The target is a DNA-binding response regulator of the OmpR family from Brevundimonas, possibly just one domain of it.

Target sequence (residues cited without a prefix): MENYLAAILTPAGKRRLDLTLTEFRILAHMVRTPLRVFSRSEIMQACFPNQSVLERTIDSHVSHLRRKLDAADAAGLLTNVRGVGYRLEAEV

Starting antibody Fv (heavy chain H: and light chain L:, each numbered sequentially): VH: EVQLAESGGGLVQPGGSLRLSCAASGFDFSKYIMHWVRQVTGNGLEWVSTIFAGGKAYYSDSVKGRFTVSRENAKNALFLQINGLRAGDTAVYYCARTRSVLYPSFNLWGRGTLVTVSS VL: DIQMTQSPSSLSASLGDRVTITCRASQTIDFDLNWYQQKPGKAPKLLIYGASNLRIGVPSRFSGSGSGTDFTLTISSLQPEDFATYYCQQSYDGLRFTFGQGTRLEIK

The two are predicted to dock like this:
Amino acid sequence: MENYLAAILTPAGKRRLDLTLTEFRILAHMVRTPLRVFSRSEIMQACFPNQSVLERTIDSHVSHLRRKLDAADAAGLLTNVRGVGYRLEAEV
Amino acid sequence: EVQLAESGGGLVQPGGSLRLSCAASGFDFSKYIMHWVRQVTGNGLEWVSTIFAGGKAYYSDSVKGRFTVSRENAKNALFLQINGLRAGDTAVYYCARTRSVLYPSFNLWGRGTLVTVSS
Amino acid sequence: DIQMTQSPSSLSASLGDRVTITCRASQTIDFDLNWYQQKPGKAPKLLIYGASNLRIGVPSRFSGSGSGTDFTLTISSLQPEDFATYYCQQSYDGLRFTFGQGTRLEIK
Repeated sequence: MENYLAAILTPAGKRRLDLTLTEFRILAHMVRTPLRVFSRSEIMQACFPNQSVLERTIDSHVSHLRRKLDAADAAGLLTNVRGVGYRLEAEV
Repeated sequence: EVQLAESGGGLVQPGGSLRLSCAASGFDFSKYIMHWVRQVTGNGLEWVSTIFAGGKAYYSDSVKGRFTVSRENAKNALFLQINGLRAGDTAVYYCARTRSVLYPSFNLWGRGTLVTVSS
Repeated sequence: DIQMTQSPSSLSASLGDRVTITCRASQTIDFDLNWYQQKPGKAPKLLIYGASNLRIGVPSRFSGSGSGTDFTLTISSLQPEDFATYYCQQSYDGLRFTFGQGTRLEIK
């Protein structure tokens, strides 16, 4: 299985993020088109192809991902756009 | 549009100084890590300096003590003060922007400004 | 510093050829390897990040592979606009970036 080690560059150096496969897939997908708002349906289709997944399961994965980003001095990088979806506040 | 534009290059004598500028537009400059990268004509690329949004700065060993990077986030501007110039500092100087997540890379570059140090 | 060595330094190829350029790091850099294309008089352009991820807008004939110390950029069918110089760059040491010396790709 691939090693899903992601990192963020901070003033204190490169900080490793210990992401689950699902968290990594969500982040990697959003990074391709930053600042775009991704609906829960878009995230489901891109990251869980051929699976029946509830939208609140997406919210749980995004919540865990956001918490890990916040802990790595990247607070506010992943935001919820109320009624629309999620956005990554970083440029690729 | 989203772009970076360098200025302030020119001809200078050894030991001289220049101040390079980089104007950013089309994105929230205050949230990005900025860099200077240089290229000797016909040769490779060399990272020069990095400055974080909050102002923490890093330098390559070849320029440490002579170069100072700074930024004015309210003006969307990045600067490089280059002092004690040597023949080896002759290069095109690029400003570049980096993504802070997943495999940092220089994903936006300016067109460059030429610094020539005459012997 | 982490030294990046590209091979070959230059090569000539014909349209439609499959072209392979390699990059070796002086120590393991996991997947933290980027590829850039540069045409004369222009700034470098990011093609591939994280060893194998194709940037949006880059043609699918470009691909990257490798991990650790040995990395490869491949162009599956060379097109006229692909004649350029290619650079690898490590981002493993996020405070001291280094580039390969470049590979110049010329039309035969």

Every structure and binding outcome here is computed, not measured.

How does H:Y103T/L:Y49K compare with the starting design?

Prediction: It is strongly disfavored by the calculation. Originally, H:Tyr103 in CDR-H3 only grazes the target's Ala7 and Phe24, and framework residue L:Tyr49 grazes Val31 and Arg32. The variant has no reliable pose, which such light contacts do not explain.

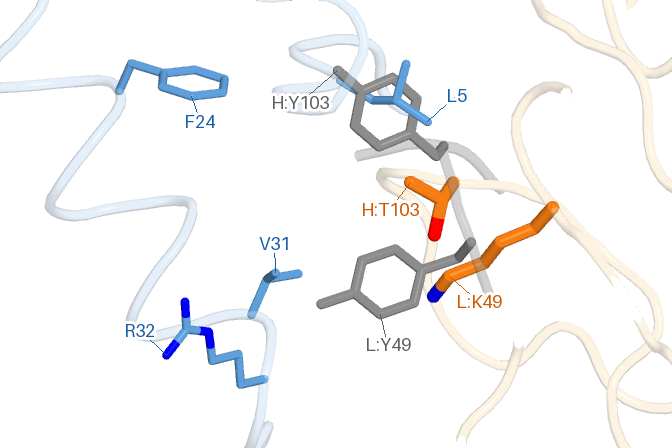
H:Y103T/L:Y49K near Phe24, Val31 and Arg32, with old side chains gray, new ones orange and target residues blue. In every panel, a dashed line is a polar contact in that particular model; the text follows the consensus of the predictions, so the two can differ.

What does L:F97L do in CDR-L3?

Prediction: Its effect is negative. L:Phe97 only brushes Leu9, yet leucine leaves the pose uncertain. The ring may help support the binder's own loops.

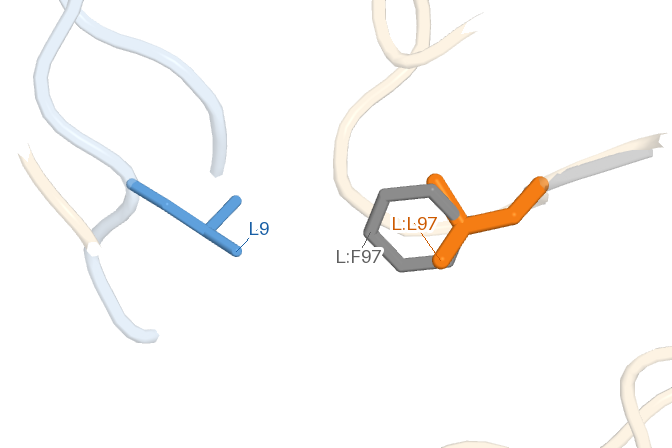
L:F97L beside Leu9.

How does H:V101A/L:F31R fare?

Prediction: It comes out ahead and becomes the current lead. H:Val101 packs against Ile8 and Leu77; in a shifted pose, H:Ala101 forms backbone hydrogen bonds with Leu9 and Ala90 and contacts Glu91. H:Tyr32 gains Leu35 and Ala90, while H:Leu102 leaves Ala6, Phe24 and Ala28. Neither L:Phe31 nor L:Arg31 makes steady contact. Alanine's small size may let the backbones meet, though neither swap is tested alone.

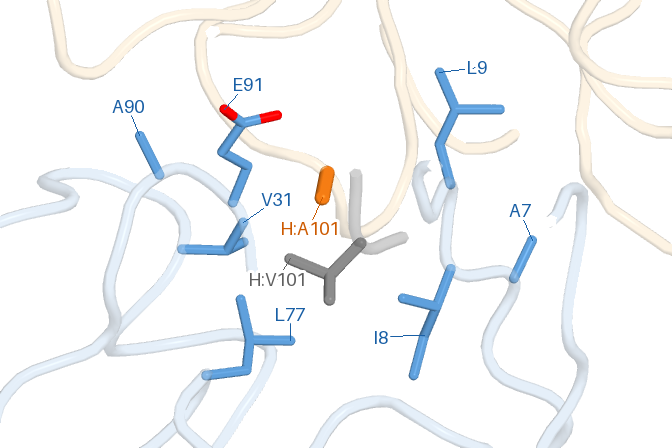
H:V101A among Ile8, Leu9, Leu77 and Ala90.

What follows from H:Y103L/H:P104W/L:Y92W?

Prediction: Binding is much less likely, by the model, and no clear pose emerges. In the current lead, H:Tyr103 rests on Ala6 and Phe24 and pairs with Ala7's backbone, H:Pro104 meets Leu9, and L:Tyr92 engages Lys14 and Arg16. Either tryptophan could crowd the site.

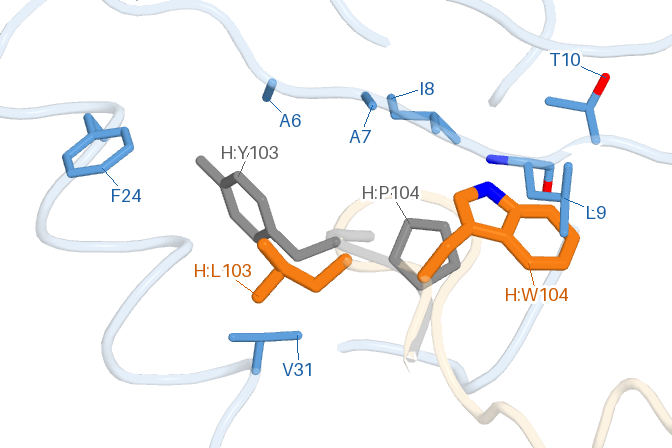
H:Y103L/H:P104W overlaid on the earlier pose, near Ala7, Leu9 and Phe24.

Where does H:F52Y/H:S100I/L:Y92H land?

Prediction: It falls far behind, without a dependable pose. The swaps alter H:Phe52, which lies against Leu9, Thr10, Pro11 and Glu91; H:Ser100, which skims Val31, Pro34, Leu88 and Ala90; and L:Tyr92, on Arg16. Added bulk or polarity may fit poorly, but no single cause is identifiable.

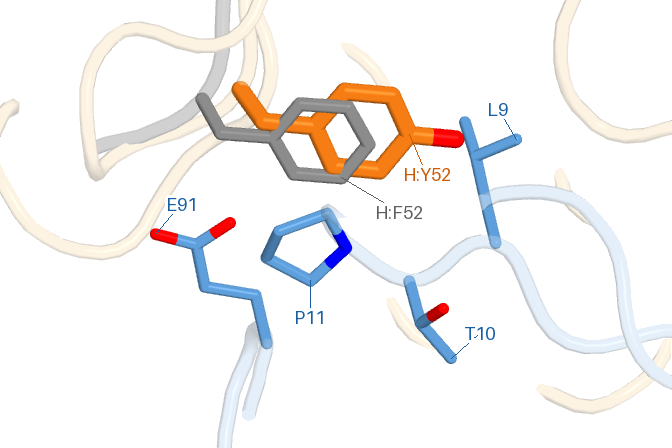
H:F52Y overlaid on the earlier pose, near Leu9, Pro11 and Glu91.

What about H:F52L alone, in CDR-H2?

Prediction: It is predicted to weaken binding greatly. The model can no longer place the binder with confidence. Leucine is also hydrophobic, so covering Leu9 through Pro11 probably takes phenylalanine's broad, flat ring.

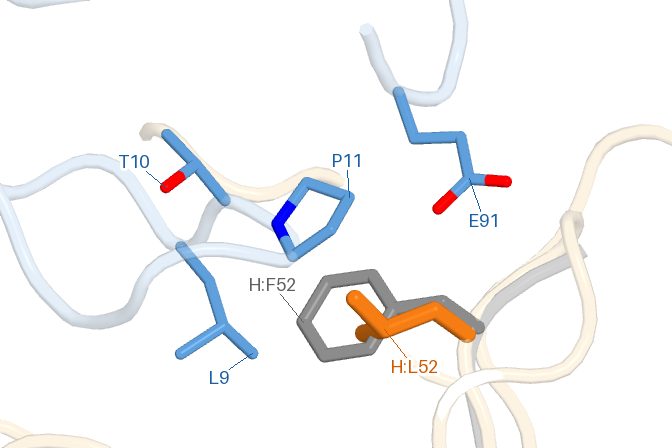
H:F52L overlaid on the earlier pose, beside Leu9, Thr10 and Pro11.

How does L:Y92F compare in CDR-L3?

Prediction: The calculation disfavors it heavily. L:Tyr92 lies against Arg16 and hydrogen-bonds to Lys14 through its own backbone. Phenylalanine could keep both contacts, so they do not explain why the pose becomes uncertain, although the missing hydroxyl apparently matters.

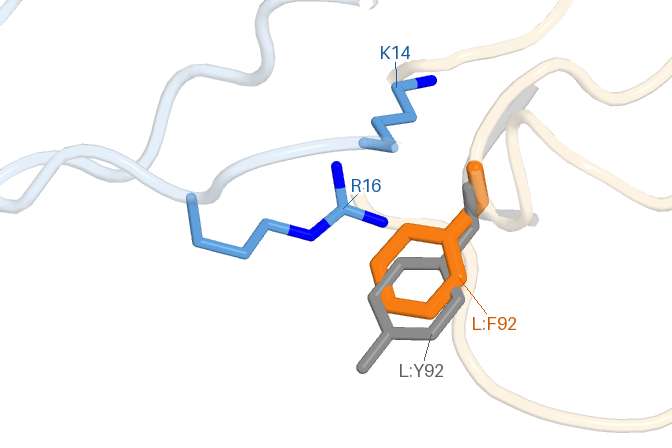
L:Y92F near Lys14 and Arg16.

What is the effect of H:K56F/H:L102F/L:D32F?

Prediction: It is strongly negative, with no trustworthy pose. In the current lead, H:Lys56 touches Pro11, H:Leu102 nestles among Ile8, Leu27 and Val31, and L:Asp32 forms a salt bridge with Arg16. The new rings remove that charge pair and may overfill the leucine's site.

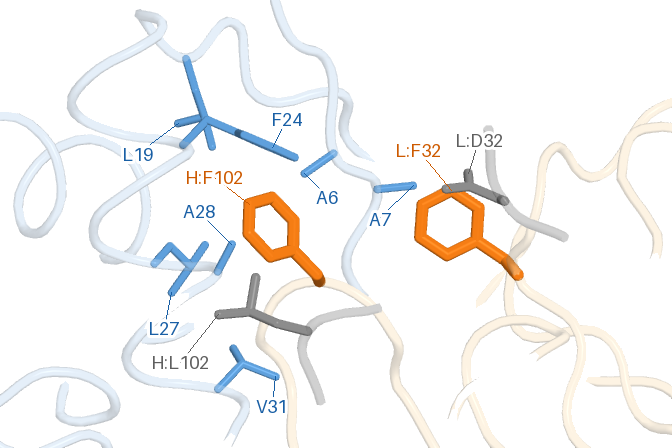
H:L102F/L:D32F near Ala6, Ala7, Leu27 and Val31.

How does H:F52M/H:L102Y/L:Y92K rank?

Prediction: It comes out far behind, its placement unresolved. Flexible chains replace the rings against Pro11 and Arg16, with lysine perhaps repelled by that arginine. Tyrosine also brings a polar group to the position facing hydrophobic Ile8 and Leu27. Any of these could hurt.

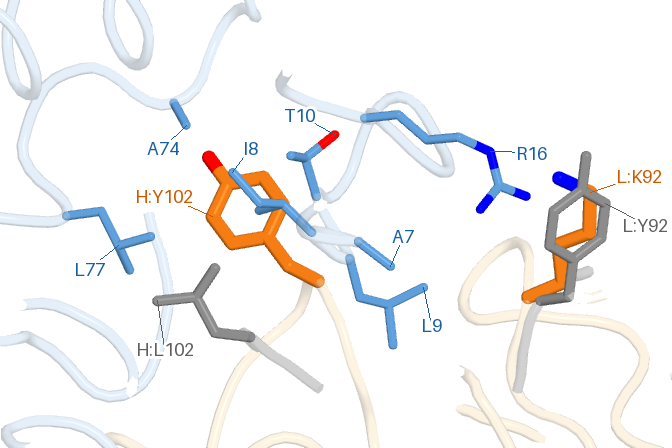
H:L102Y/L:Y92K overlaid on the earlier pose, near Ile8, Arg16 and Leu77.

What happens with H:L102Q/H:P104N?

Prediction: The variant is far less likely to bind, by the model, and finds no convincing pose. H:Leu102 and H:Pro104 cover Ile8, Leu9, Leu27 and Val31. Amides probably suit this oily surface poorly, and losing proline may loosen CDR-H3.

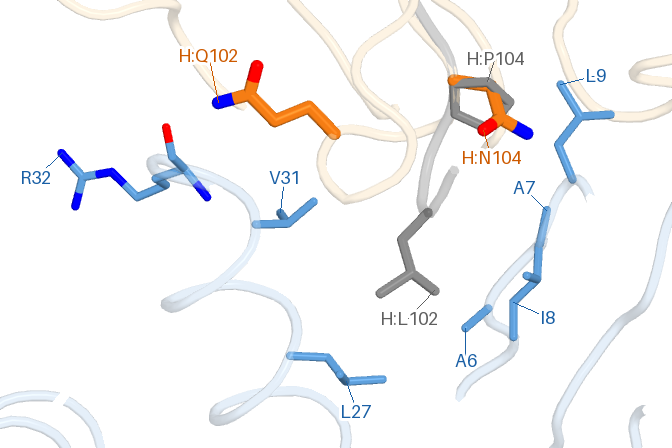
H:L102Q/H:P104N overlaid on the earlier pose, near Ile8, Leu9 and Leu27.

What does H:R99N/H:Y103L/L:R55Q bring?

Prediction: It is strongly favored and becomes the current lead. H:Leu103 keeps the tyrosine's contacts with Ala6, Ala7 and Phe24 and adds Ala28, suggesting a closer fit to the helix. H:Asn99 gives up arginine's hydrogen bond to Arg32, and L:55 makes no steady contact either way. H:Ser100 and L:Tyr49 gain hydrogen bonds to the backbones of Glu89 and Ala28. Credit cannot be divided, but the earlier H:Y103L variant probably suffered from its tryptophans.

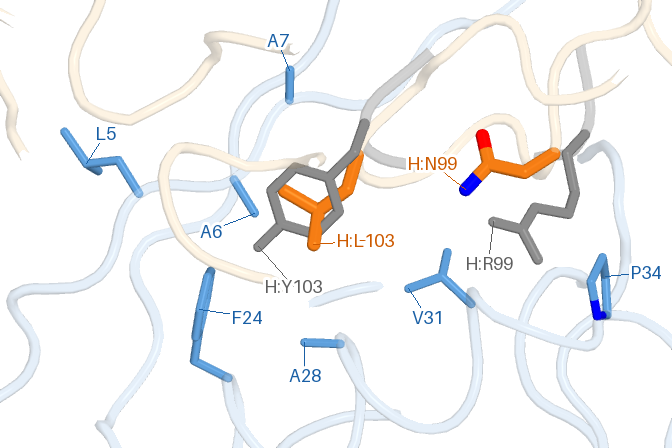
H:Y103L/H:R99N near Ala6, Phe24, Ala28 and Pro34.

How does H:Y32Q/H:A101V fare?

Prediction: It is predicted to weaken binding sharply. H:Gln32 only grazes Leu35 and Ala90, where tyrosine packs. H:Val101 adds contact with Ile8 and keeps the backbone bond to Leu9 but loses the one to Ala90, and H:Ser100's bond to Glu89 goes too. Branching may hold the loop away, though the lost ring could matter as much.

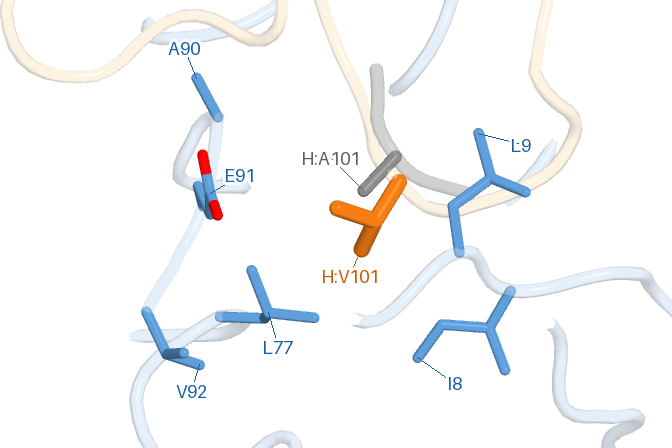
H:A101V among Ile8, Leu9, Leu77 and Ala90.

What does L:D32L do in CDR-L1?

Prediction: Its effect is positive, making it the current lead. L:Asp32's salt bridge with Arg16 gives way to leucine packing along Leu5, Ala6 and Ala7. L:Asp30 also leaves Arg16 and hydrogen-bonds to Leu5's backbone. Covering this nonpolar strand seems worth more than the charge pairs.

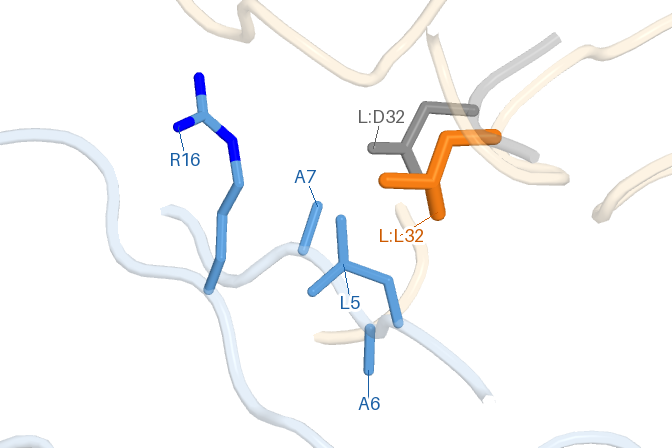
L:D32L near Leu5, Ala6, Ala7 and Arg16.

Where does H:S100G/L:L32V/L:S91K stand?

Prediction: It trails by a wide margin, lacking a credible pose. Glycine removes the hydroxyl that bonds to Glu89, valine shortens the reach toward Leu5 through Ala7, and lysine puts a long, charged chain where L:Ser91 brushes Ala7. Their separate effects are unknown.

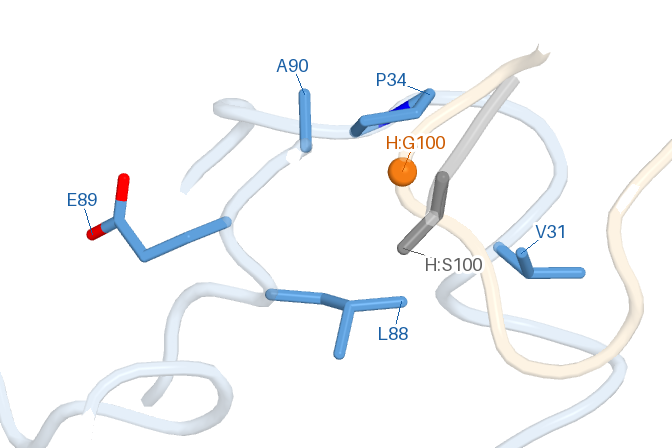
H:S100G overlaid on the earlier pose, near Leu88, Glu89 and Ala90.

How does H:Y58N/L:L32F/L:Y49F compare?

Prediction: It is disfavored by the calculation. H:Asn58 loses tyrosine's hydrogen bonds to the Pro11 and Gly13 backbones. L:Phe49 still packs against Ala28, Val31 and Arg32 but no longer bonds to Ala28. L:Phe32 touches the same residues as leucine, so the lost hydroxyls are the likelier cause.

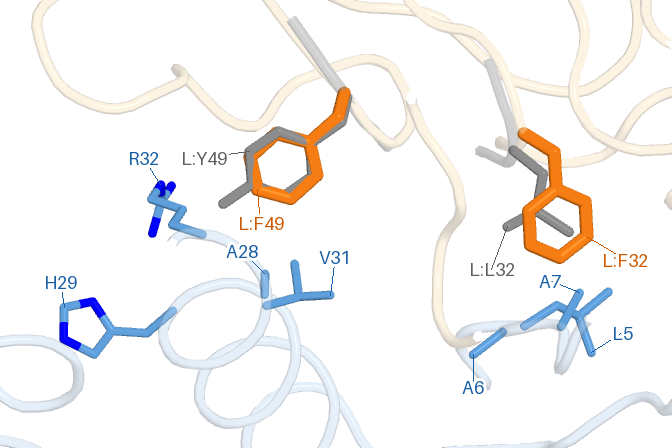
L:Y49F/L:L32F near Leu5, Ala7, Ala28 and Arg32.

What comes of H:F52L/H:L102V/L:Q55L?

Prediction: Binding becomes much less likely in the model, with no settled pose. H:F52L, already costly alone, could account for this. Valine may also underfill H:Leu102's pocket, now formed by Ile8, Leu27, Leu69 and Leu77. L:Gln55 has only glancing contact with Arg32 to lose.

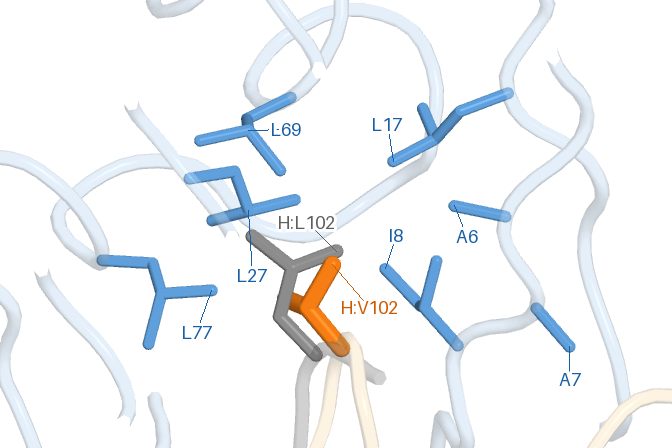
H:L102V among Ile8, Leu27, Leu69 and Leu77.

What is the outcome of H:Y32N/H:L103V/L:L54W?

Prediction: The effect is negative. H:Asn32 loses tyrosine's packing on Leu35 and Ala90. H:Val103 only skims Ala7, giving up leucine's hold on Ala6, Phe24, Leu27 and Ala28, and CDR-H3's backbone bonds rearrange. L:Trp54, like leucine, just brushes Arg32. The shorter heavy-chain side chains probably leave hydrophobic surface uncovered.

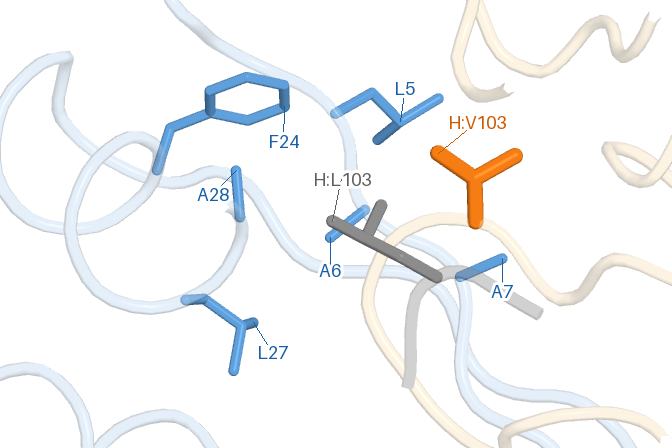
H:L103V near Ala6, Phe24, Leu27 and Ala28.

The best design overall carries H:R99N/H:V101A/H:Y103L/L:F31R/L:D32L/L:R55Q. It comes out far ahead of the start in the prediction, with a confidently modelled interface.

Final sequence: VH: EVQLAESGGGLVQPGGSLRLSCAASGFDFSKYIMHWVRQVTGNGLEWVSTIFAGGKAYYSDSVKGRFTVSRENAKNALFLQINGLRAGDTAVYYCARTNSALLPSFNLWGRGTLVTVSS VL: DIQMTQSPSSLSASLGDRVTITCRASQTIDRLLNWYQQKPGKAPKLLIYGASNLQIGVPSRFSGSGSGTDFTLTISSLQPEDFATYYCQQSYDGLRFTFGQGTRLEIK

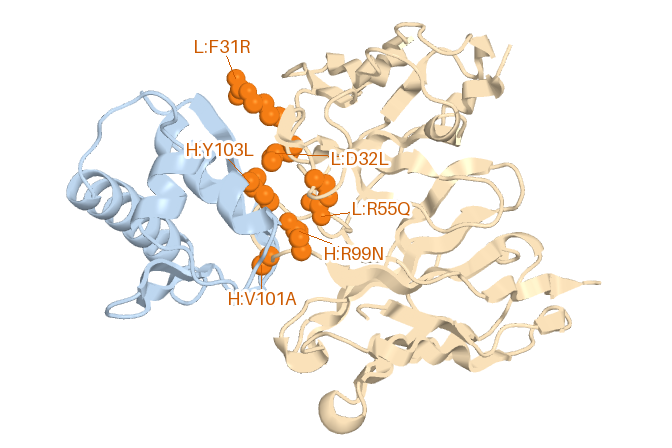
The final complex, with the target pale blue, the binder pale orange and side chains changed from the start as orange spheres.

The predictions favor a binder that pairs backbone with the target's Ala7, Leu9 and Ala90 while covering the neighboring hydrophobic surface. CDR-H3 does this with a small alanine at H:101, leucine at H:102 in the Ile8, Leu27, Leu69 and Leu77 pocket, leucine at H:103 against Phe24 and Ala28, and proline at H:104 over Leu9. Alongside, leucine is preferred to aspartate at L:32, facing Leu5 through Ala7.

Around this core, the model favors phenylalanine at H:52 and L:97 by Leu9, and tyrosine at H:32 on Leu35 and L:92 on Arg16. Hydroxyls at H:Tyr58, H:Ser100 and L:Tyr49 reach the target's backbone and appear worth keeping.

The predictions argue against even conservative swaps at H:52, L:92 and L:97. Less certainly, since those swaps come in groups, they discourage valine at H:101 and H:103, any departure from leucine at H:102, and small amides in place of the heavy chain's contacting tyrosines.